# Interface mutations in an antibody Fv designed against a TIGR00725 family protein

Target, a TIGR00725 family protein: MRVSLIGGGSVPPETAATAERVGRLAGERGHTLVCGGLGGVMEAACRGARDAGGETVGILPTADPADANEFVTTPVATGLGHARNALVPLNGDAVVAVDGGPGTLSELGFALVFDRPVAGLDTHAVDGVEACDSAAEALAYVEDVVGRP

Starting Fv: VH: DVQLQESGPSLVKPSQTLSLTCSVTGDSSGIKKVSWIRKFPGNRLEYMGYVTKGGTTKYNPSLKSRISITRDTSKNQYYLDLNSVTTEDTATYYCANLQKDYWGQGTLVTVSA VL: DIVLTQSPATLSVTPGNSVSLSCRASQSIDIDLHWYQQKSHESPRLLIKAGTFLASGIPSRFSGSGSGTDFTLSINSVETEDFGMYFCQQDDEIPPTFGGGTKLEIK

Binder residues carry the prefix H: or L: for the heavy or light chain, and target residues have no prefix. Numbering is sequential along each chain and follows no antibody scheme.

The site comprised a helix bearing P13, E14, A17, R21 and R24, an acidic loop running from D122 to S134, and a second helix presenting E137. The light chain mainly faced the first helix, while the heavy chain faced the loop and E137.

All structures and all gains, losses and neutral effects described here were computed rather than measured. Each mutant was built on and compared with the template, meaning the best design up to that point.

## CDR-H3 and CDR-H2

With H:L98E, the Fv was predicted to bind far less avidly. The CDR-H3 leucine had only grazed D133, and the mutant could not be placed reliably on the target. Repulsion between glutamate and the acidic loop was a plausible but unconfirmed cause.

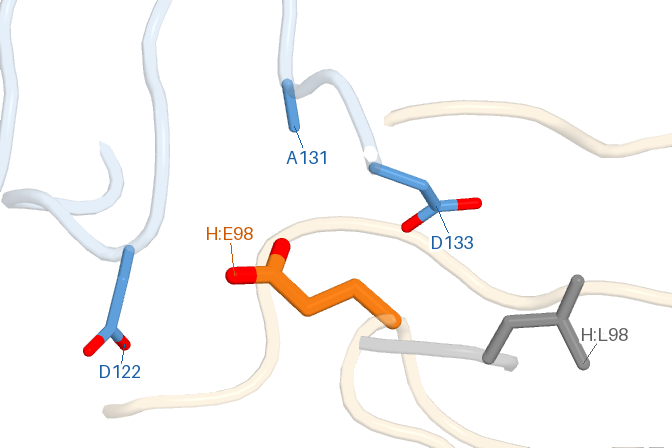
H:L98E near D122, A131 and D133, with the old side chain in gray, the new one in orange and target residues in blue. Dashes in these pictures mark polar contacts in a single prediction; the text follows the consensus of the predictions, so the two can differ.

The H:Q99R mutant looked like an improvement in the predictions and became the template. Glutamine had hydrogen-bonded to D122. Arginine formed a salt bridge there, lay against both D122 and D133, and hydrogen-bonded to the D133 backbone. Its length and positive charge appeared to suit a position within reach of both aspartates.

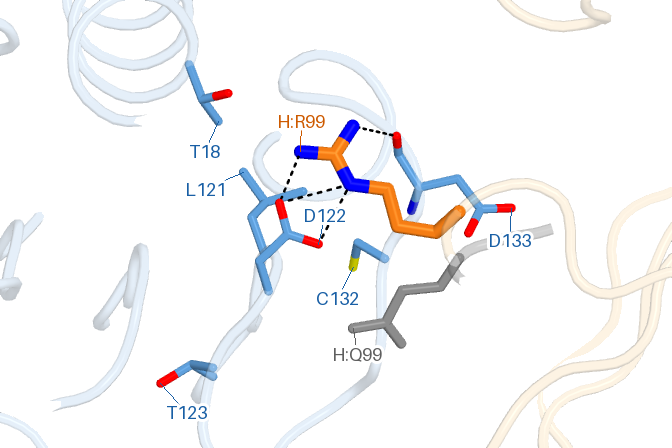
H:Q99R with L121, D122, C132 and D133.

Introducing H:Y50R and H:T52H together sharply lowered the predicted affinity, and neither was kept. In CDR-H2, H:Y50 had rested against E137 and H:T52 had hydrogen-bonded to E130. No dependable model of the mutant complex emerged, and this pair alone could not apportion the loss.

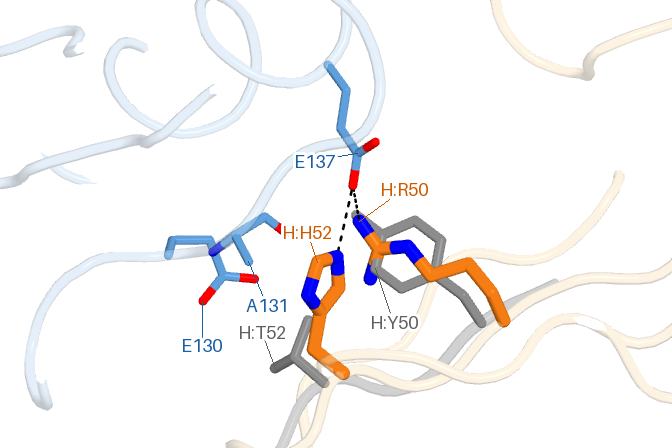
H:Y50R and H:T52H with E130, A131 and E137.

## CDR-L3, CDR-L1 and the tip of CDR-H2

The next mutation was L:D92G, and the computed outcome was a large improvement that was carried forward. The aspartate had formed a salt bridge with R21, whereas glycine only brushed R21 and A136. Elsewhere, H:Y50 gained a hydrogen bond to E137. These contacts did not readily explain so large a gain. Glycine may have relaxed CDR-L3 or eased the crowding of negative charge beside L:D30 and L:D32, which already paired with R21.

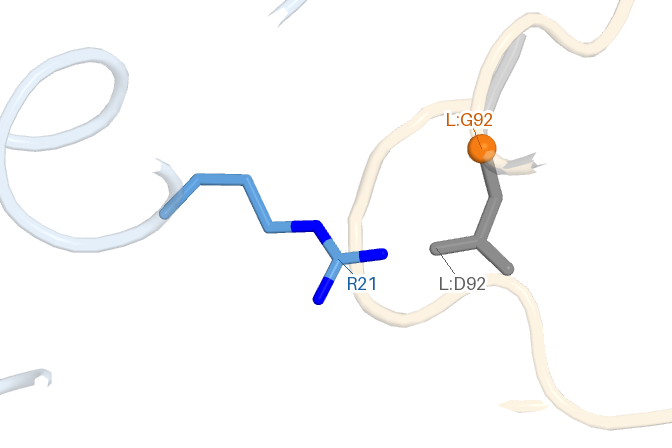
L:D92G beside R21.

The form carrying H:G54Q and L:P96R was expected to grip the target far less tightly and was set aside. Neither original residue had made a lasting contact. H:Q54 skimmed D127 and V129, and L:R96 formed salt bridges with D133 and E137, while H:Y50 lost its hydrogen bond to E137. The new charge pairs evidently failed to offset the cost of the combined mutations.

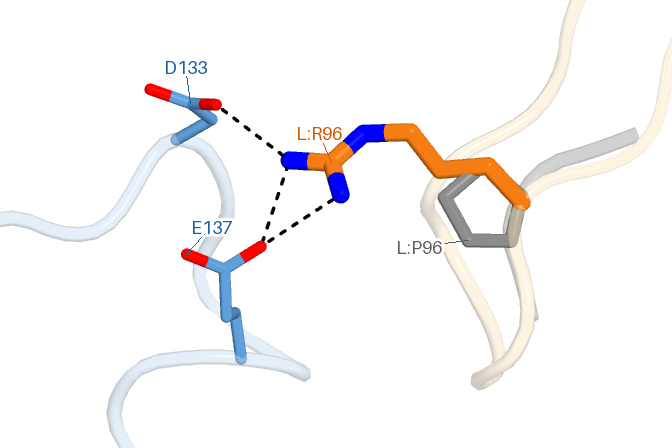
L:P96R with D133 and E137.

With H:G54Q and L:D30Y, the modelled Fv bound less avidly, so the template stood. Here H:Q54 hydrogen-bonded to E130 and the G128 backbone. L:Y30 lay against R21 and R24 and hydrogen-bonded to E20, but the aspartate's salt bridges to both arginines were gone.

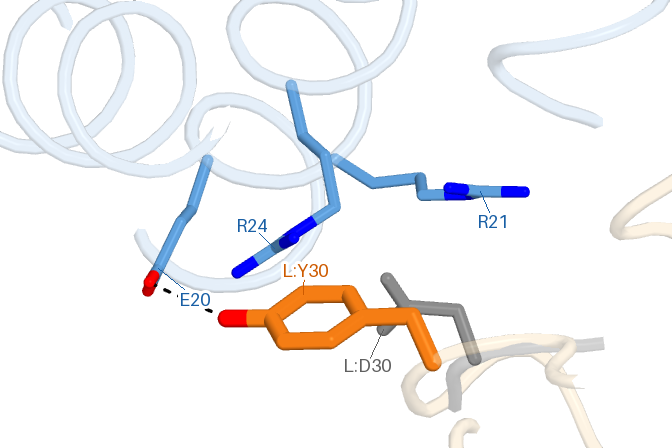
L:D30Y with E20, R21 and R24.

The single L:D30Y mutant also looked like a step backward in the predictions, showing that this mutation was unfavorable without H:G54Q. Tyrosine again traded the salt bridges for packing and a hydrogen bond to E20, and neighboring L:I31 shifted its contact from A17 to R21. The arginine pair seemed to prefer a negative partner to an aromatic one.

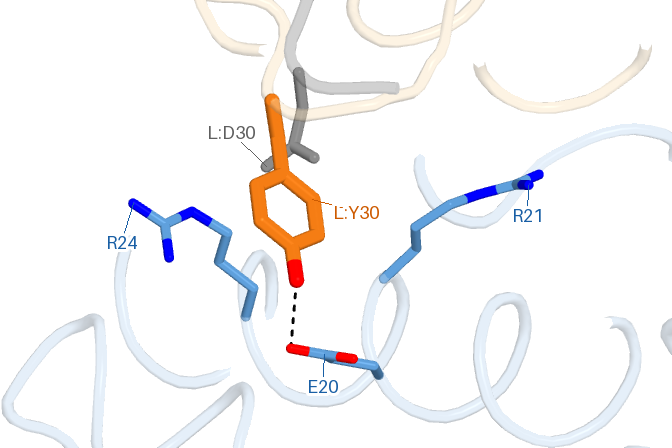
L:D30Y beside E20, R21 and R24.

Introducing L:D30Y together with L:I94V lowered the computed affinity as well. Valine settled against E137, where isoleucine had made only glancing contact with A136, E137 and A140. That closer fit did not rescue the tyrosine, which once more lacked the salt bridges, and the template kept L:D30 and L:I94.

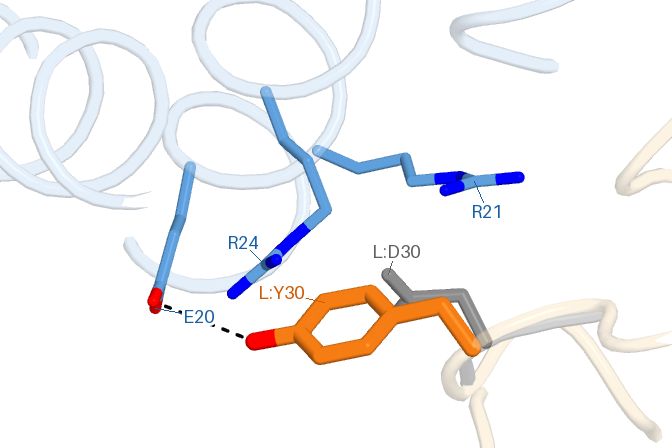
L:D30Y and the target residues E20, R21 and R24.

## Around the acidic loop

For H:L98N combined with H:R99Y, the predicted outcome was a steep decline. Asparagine, like leucine, scarcely reached D133. Tyrosine preserved the packing against D122 and D133 and made hydrogen bonds involving the backbone, but gave up the D122 salt bridge. A new bridge from H:K100 to D133 did not make up the difference. Loss of the arginine's charge was a reasonable explanation, although neither mutation was examined alone.

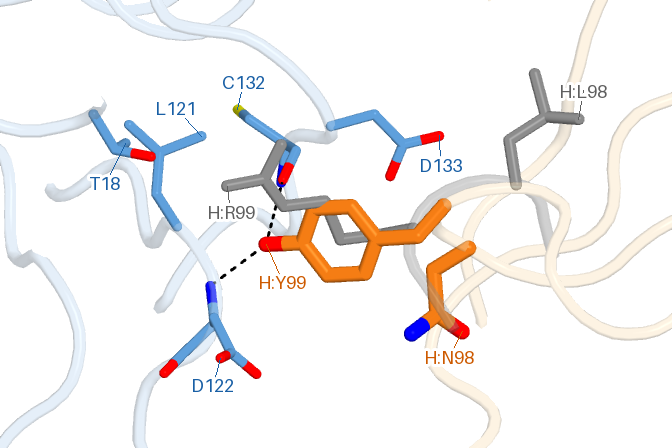
H:L98N and H:R99Y with L121, D122, C132 and D133.

The L:P96R form, this time without a second mutation, was predicted to hold the target less tightly. Arginine again reached D133 and E137 from a position where proline had no stable contact, so the contacts alone did not explain the decline. H:K33 already paired with both acids, perhaps making another cation redundant, and proline may have helped to shape CDR-L3.

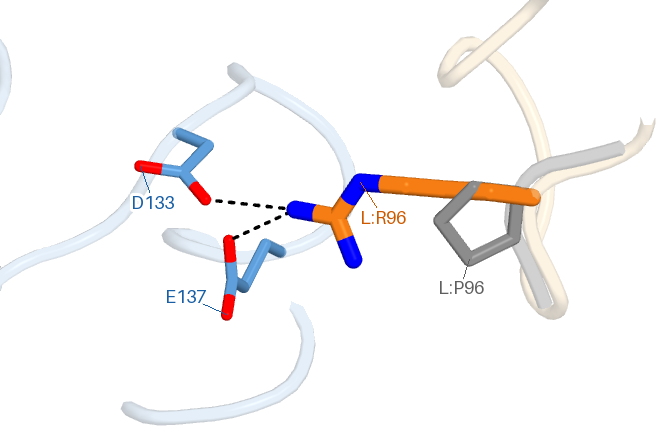
L:P96R beside D133 and E137.

With H:K32R and H:T52S, the Fv was expected to bind more avidly, and both mutations entered the template. Arginine retained the lysine's packing against A125 and its salt bridge to D127. Serine hydrogen-bonded to E130, which threonine had only grazed in the preceding template. H:R99 also gained a backbone hydrogen bond to D133, while H:T56 stopped packing against E130. Better polar contact along the loop may have accounted for the gain, but neither mutation could be credited separately.

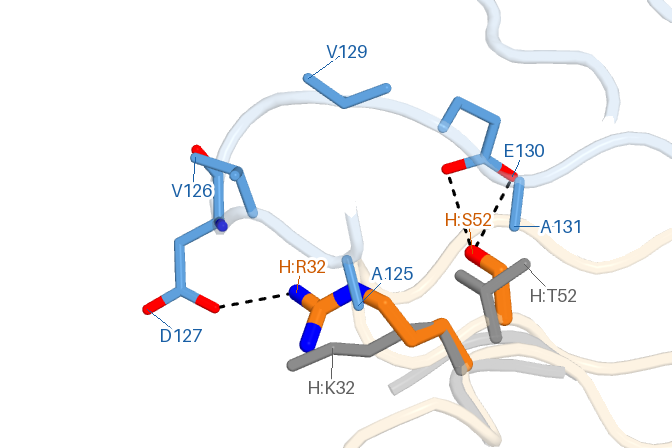
H:K32R and H:T52S with A125, D127, E130 and A131.

## The two helices and the region around D133

The L:D32Y mutant looked like a large step backward in the calculations. The aspartate had lain against R21 and formed a salt bridge with it, whereas the tyrosine variant had no trustworthy bound arrangement. Lost charge pairing, added bulk or both could have been responsible.

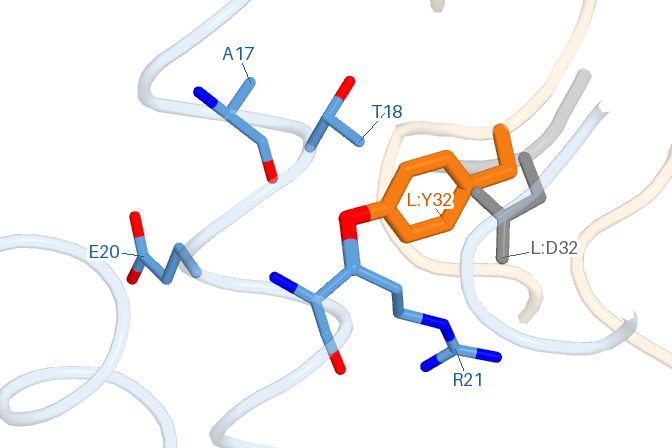
L:D32Y with A17, T18, E20 and R21.

Introducing H:Y50R alone greatly lowered the predicted affinity. Tyrosine had both packed against E137 and hydrogen-bonded to it. Arginine instead formed salt bridges with E130 and E137, while the hydrogen bond from H:S52 to E130 and a backbone hydrogen bond from H:R99 to D133 disappeared. Complementary charge apparently could not replace the ring's fit and the surrounding bonds.

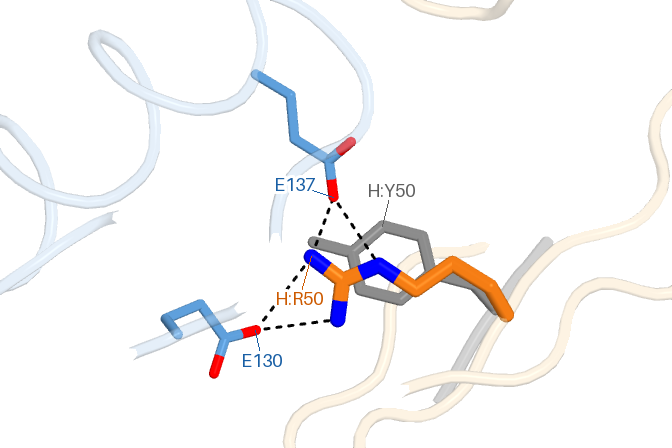
H:Y50R with E130 and E137.

When H:S29N and H:K33T were combined, the computed result was a marked decline in binding. Either residue at heavy-chain position 29 made only slight contact with A125. Threonine at position 33 rested against A131 and hydrogen-bonded to D133, but lacked the lysine's salt bridges to D133 and E137, and H:Y50 lost its hydrogen bond. The contacts pointed to H:K33T as the likelier cause, though it was not isolated.

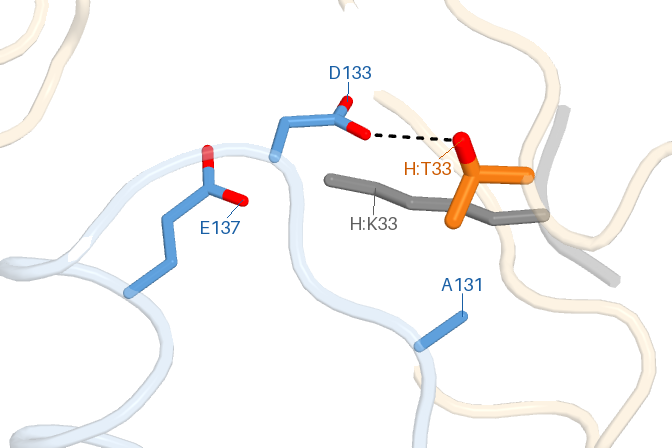
H:K33T with A131, D133 and E137.

The H:Y50W form was modelled as gripping the target less tightly. Tryptophan reproduced the tyrosine's packing and hydrogen bond at E137, but H:T56 lost its hydrogen bond to E130 and H:R99 lost a backbone bond to D133. The larger ring may have unsettled nearby contacts, though it cost less than arginine had.

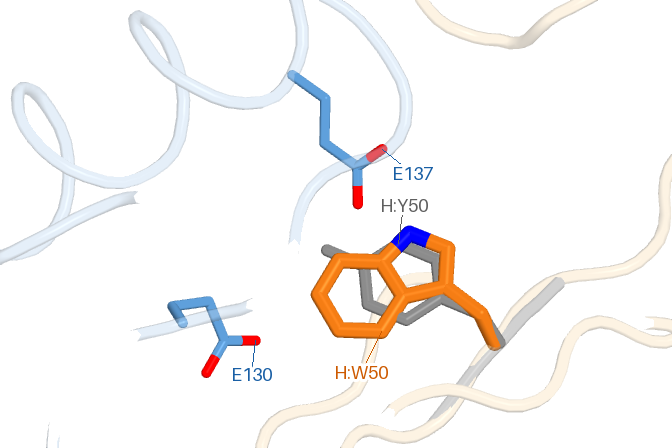
H:Y50W with E130 and E137.

With L:F53I, the Fv was predicted to bind much less avidly. The CDR-L2 phenylalanine had covered P13, E14 and A17, whereas isoleucine reached only E14. L:K49 also stopped packing against E14, and H:R99 lost some of its loop contacts. A broad, flat ring seemed to fit this helical surface better than a shorter, branched side chain.

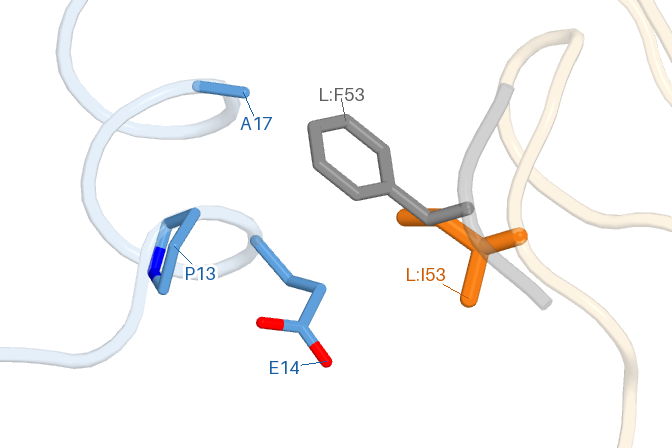
L:F53I with P13, E14 and A17.

The H:L98I mutant looked essentially neutral in the predictions and was not adopted. Both isomers only brushed D133, and the loss of the hydrogen bond between H:Y50 and E137 brought no clear penalty. The position appeared to tolerate another hydrophobic residue of the same size.

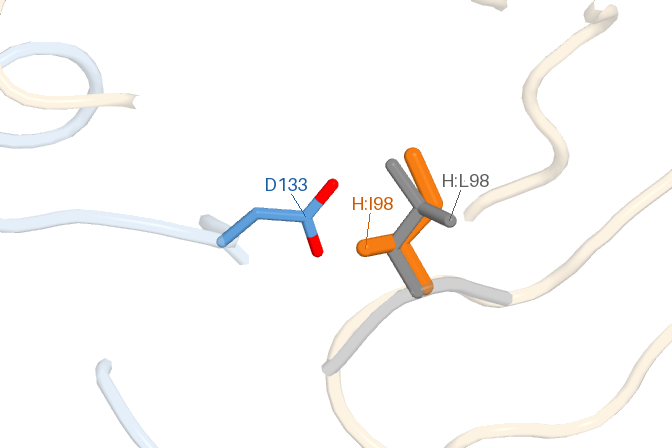
H:L98I beside D133.

## The complete interface

The best design carried H:K32R, H:T52S, H:Q99R and L:D92G. It was predicted to bind far better than the starting Fv, and its interface was modelled with confidence.

Final Fv: VH: DVQLQESGPSLVKPSQTLSLTCSVTGDSSGIRKVSWIRKFPGNRLEYMGYVSKGGTTKYNPSLKSRISITRDTSKNQYYLDLNSVTTEDTATYYCANLRKDYWGQGTLVTVSA VL: DIVLTQSPATLSVTPGNSVSLSCRASQSIDIDLHWYQQKSHESPRLLIKAGTFLASGIPSRFSGSGSGTDFTLSINSVETEDFGMYFCQQDGEIPPTFGGGTKLEIK

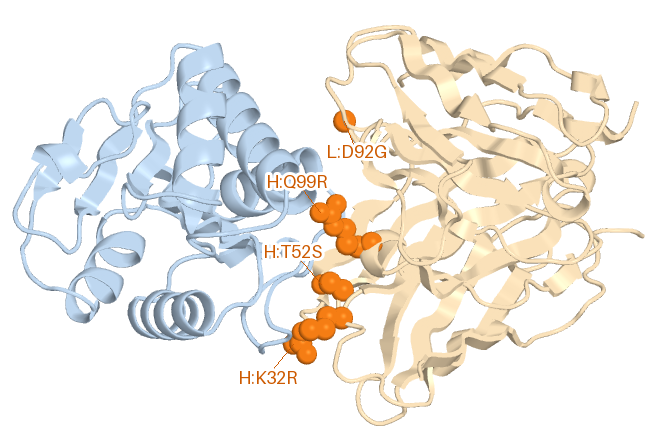
The final complex, with the target in pale blue, the binder in pale orange and side chains that differ from the start as orange spheres.

Along the acidic part of the site, the predictions favored long cationic side chains at specific positions: H:R99 against D122, H:R32 against D127, and H:K33 between D133 and E137. The small hydroxyl residues H:S52 and H:T56 served E130, and tyrosine at H:Y50 suited E137 better than tryptophan or arginine.

Along the first helix, they favored aspartates at L:D30 and L:D32 opposite the arginines, and an aromatic ring at L:F53 over P13, E14 and A17. Further contacts, not probed by mutation, came from L:K49 at E14, L:I31 at A17 and L:D91 at S134. Among positions with little direct contact, the preferred choices were L:G92, L:P96 and an aliphatic residue at H:L98.

The predictions disfavored replacing the CDR-L1 aspartates with tyrosine, placing an acid at H:L98, and adding arginines beside acids that H:K33 already engaged. Salt bridges alone were a poor guide, since L:P96R and H:Y50R added them and lowered predicted affinity, whereas L:D92G removed one and raised it greatly.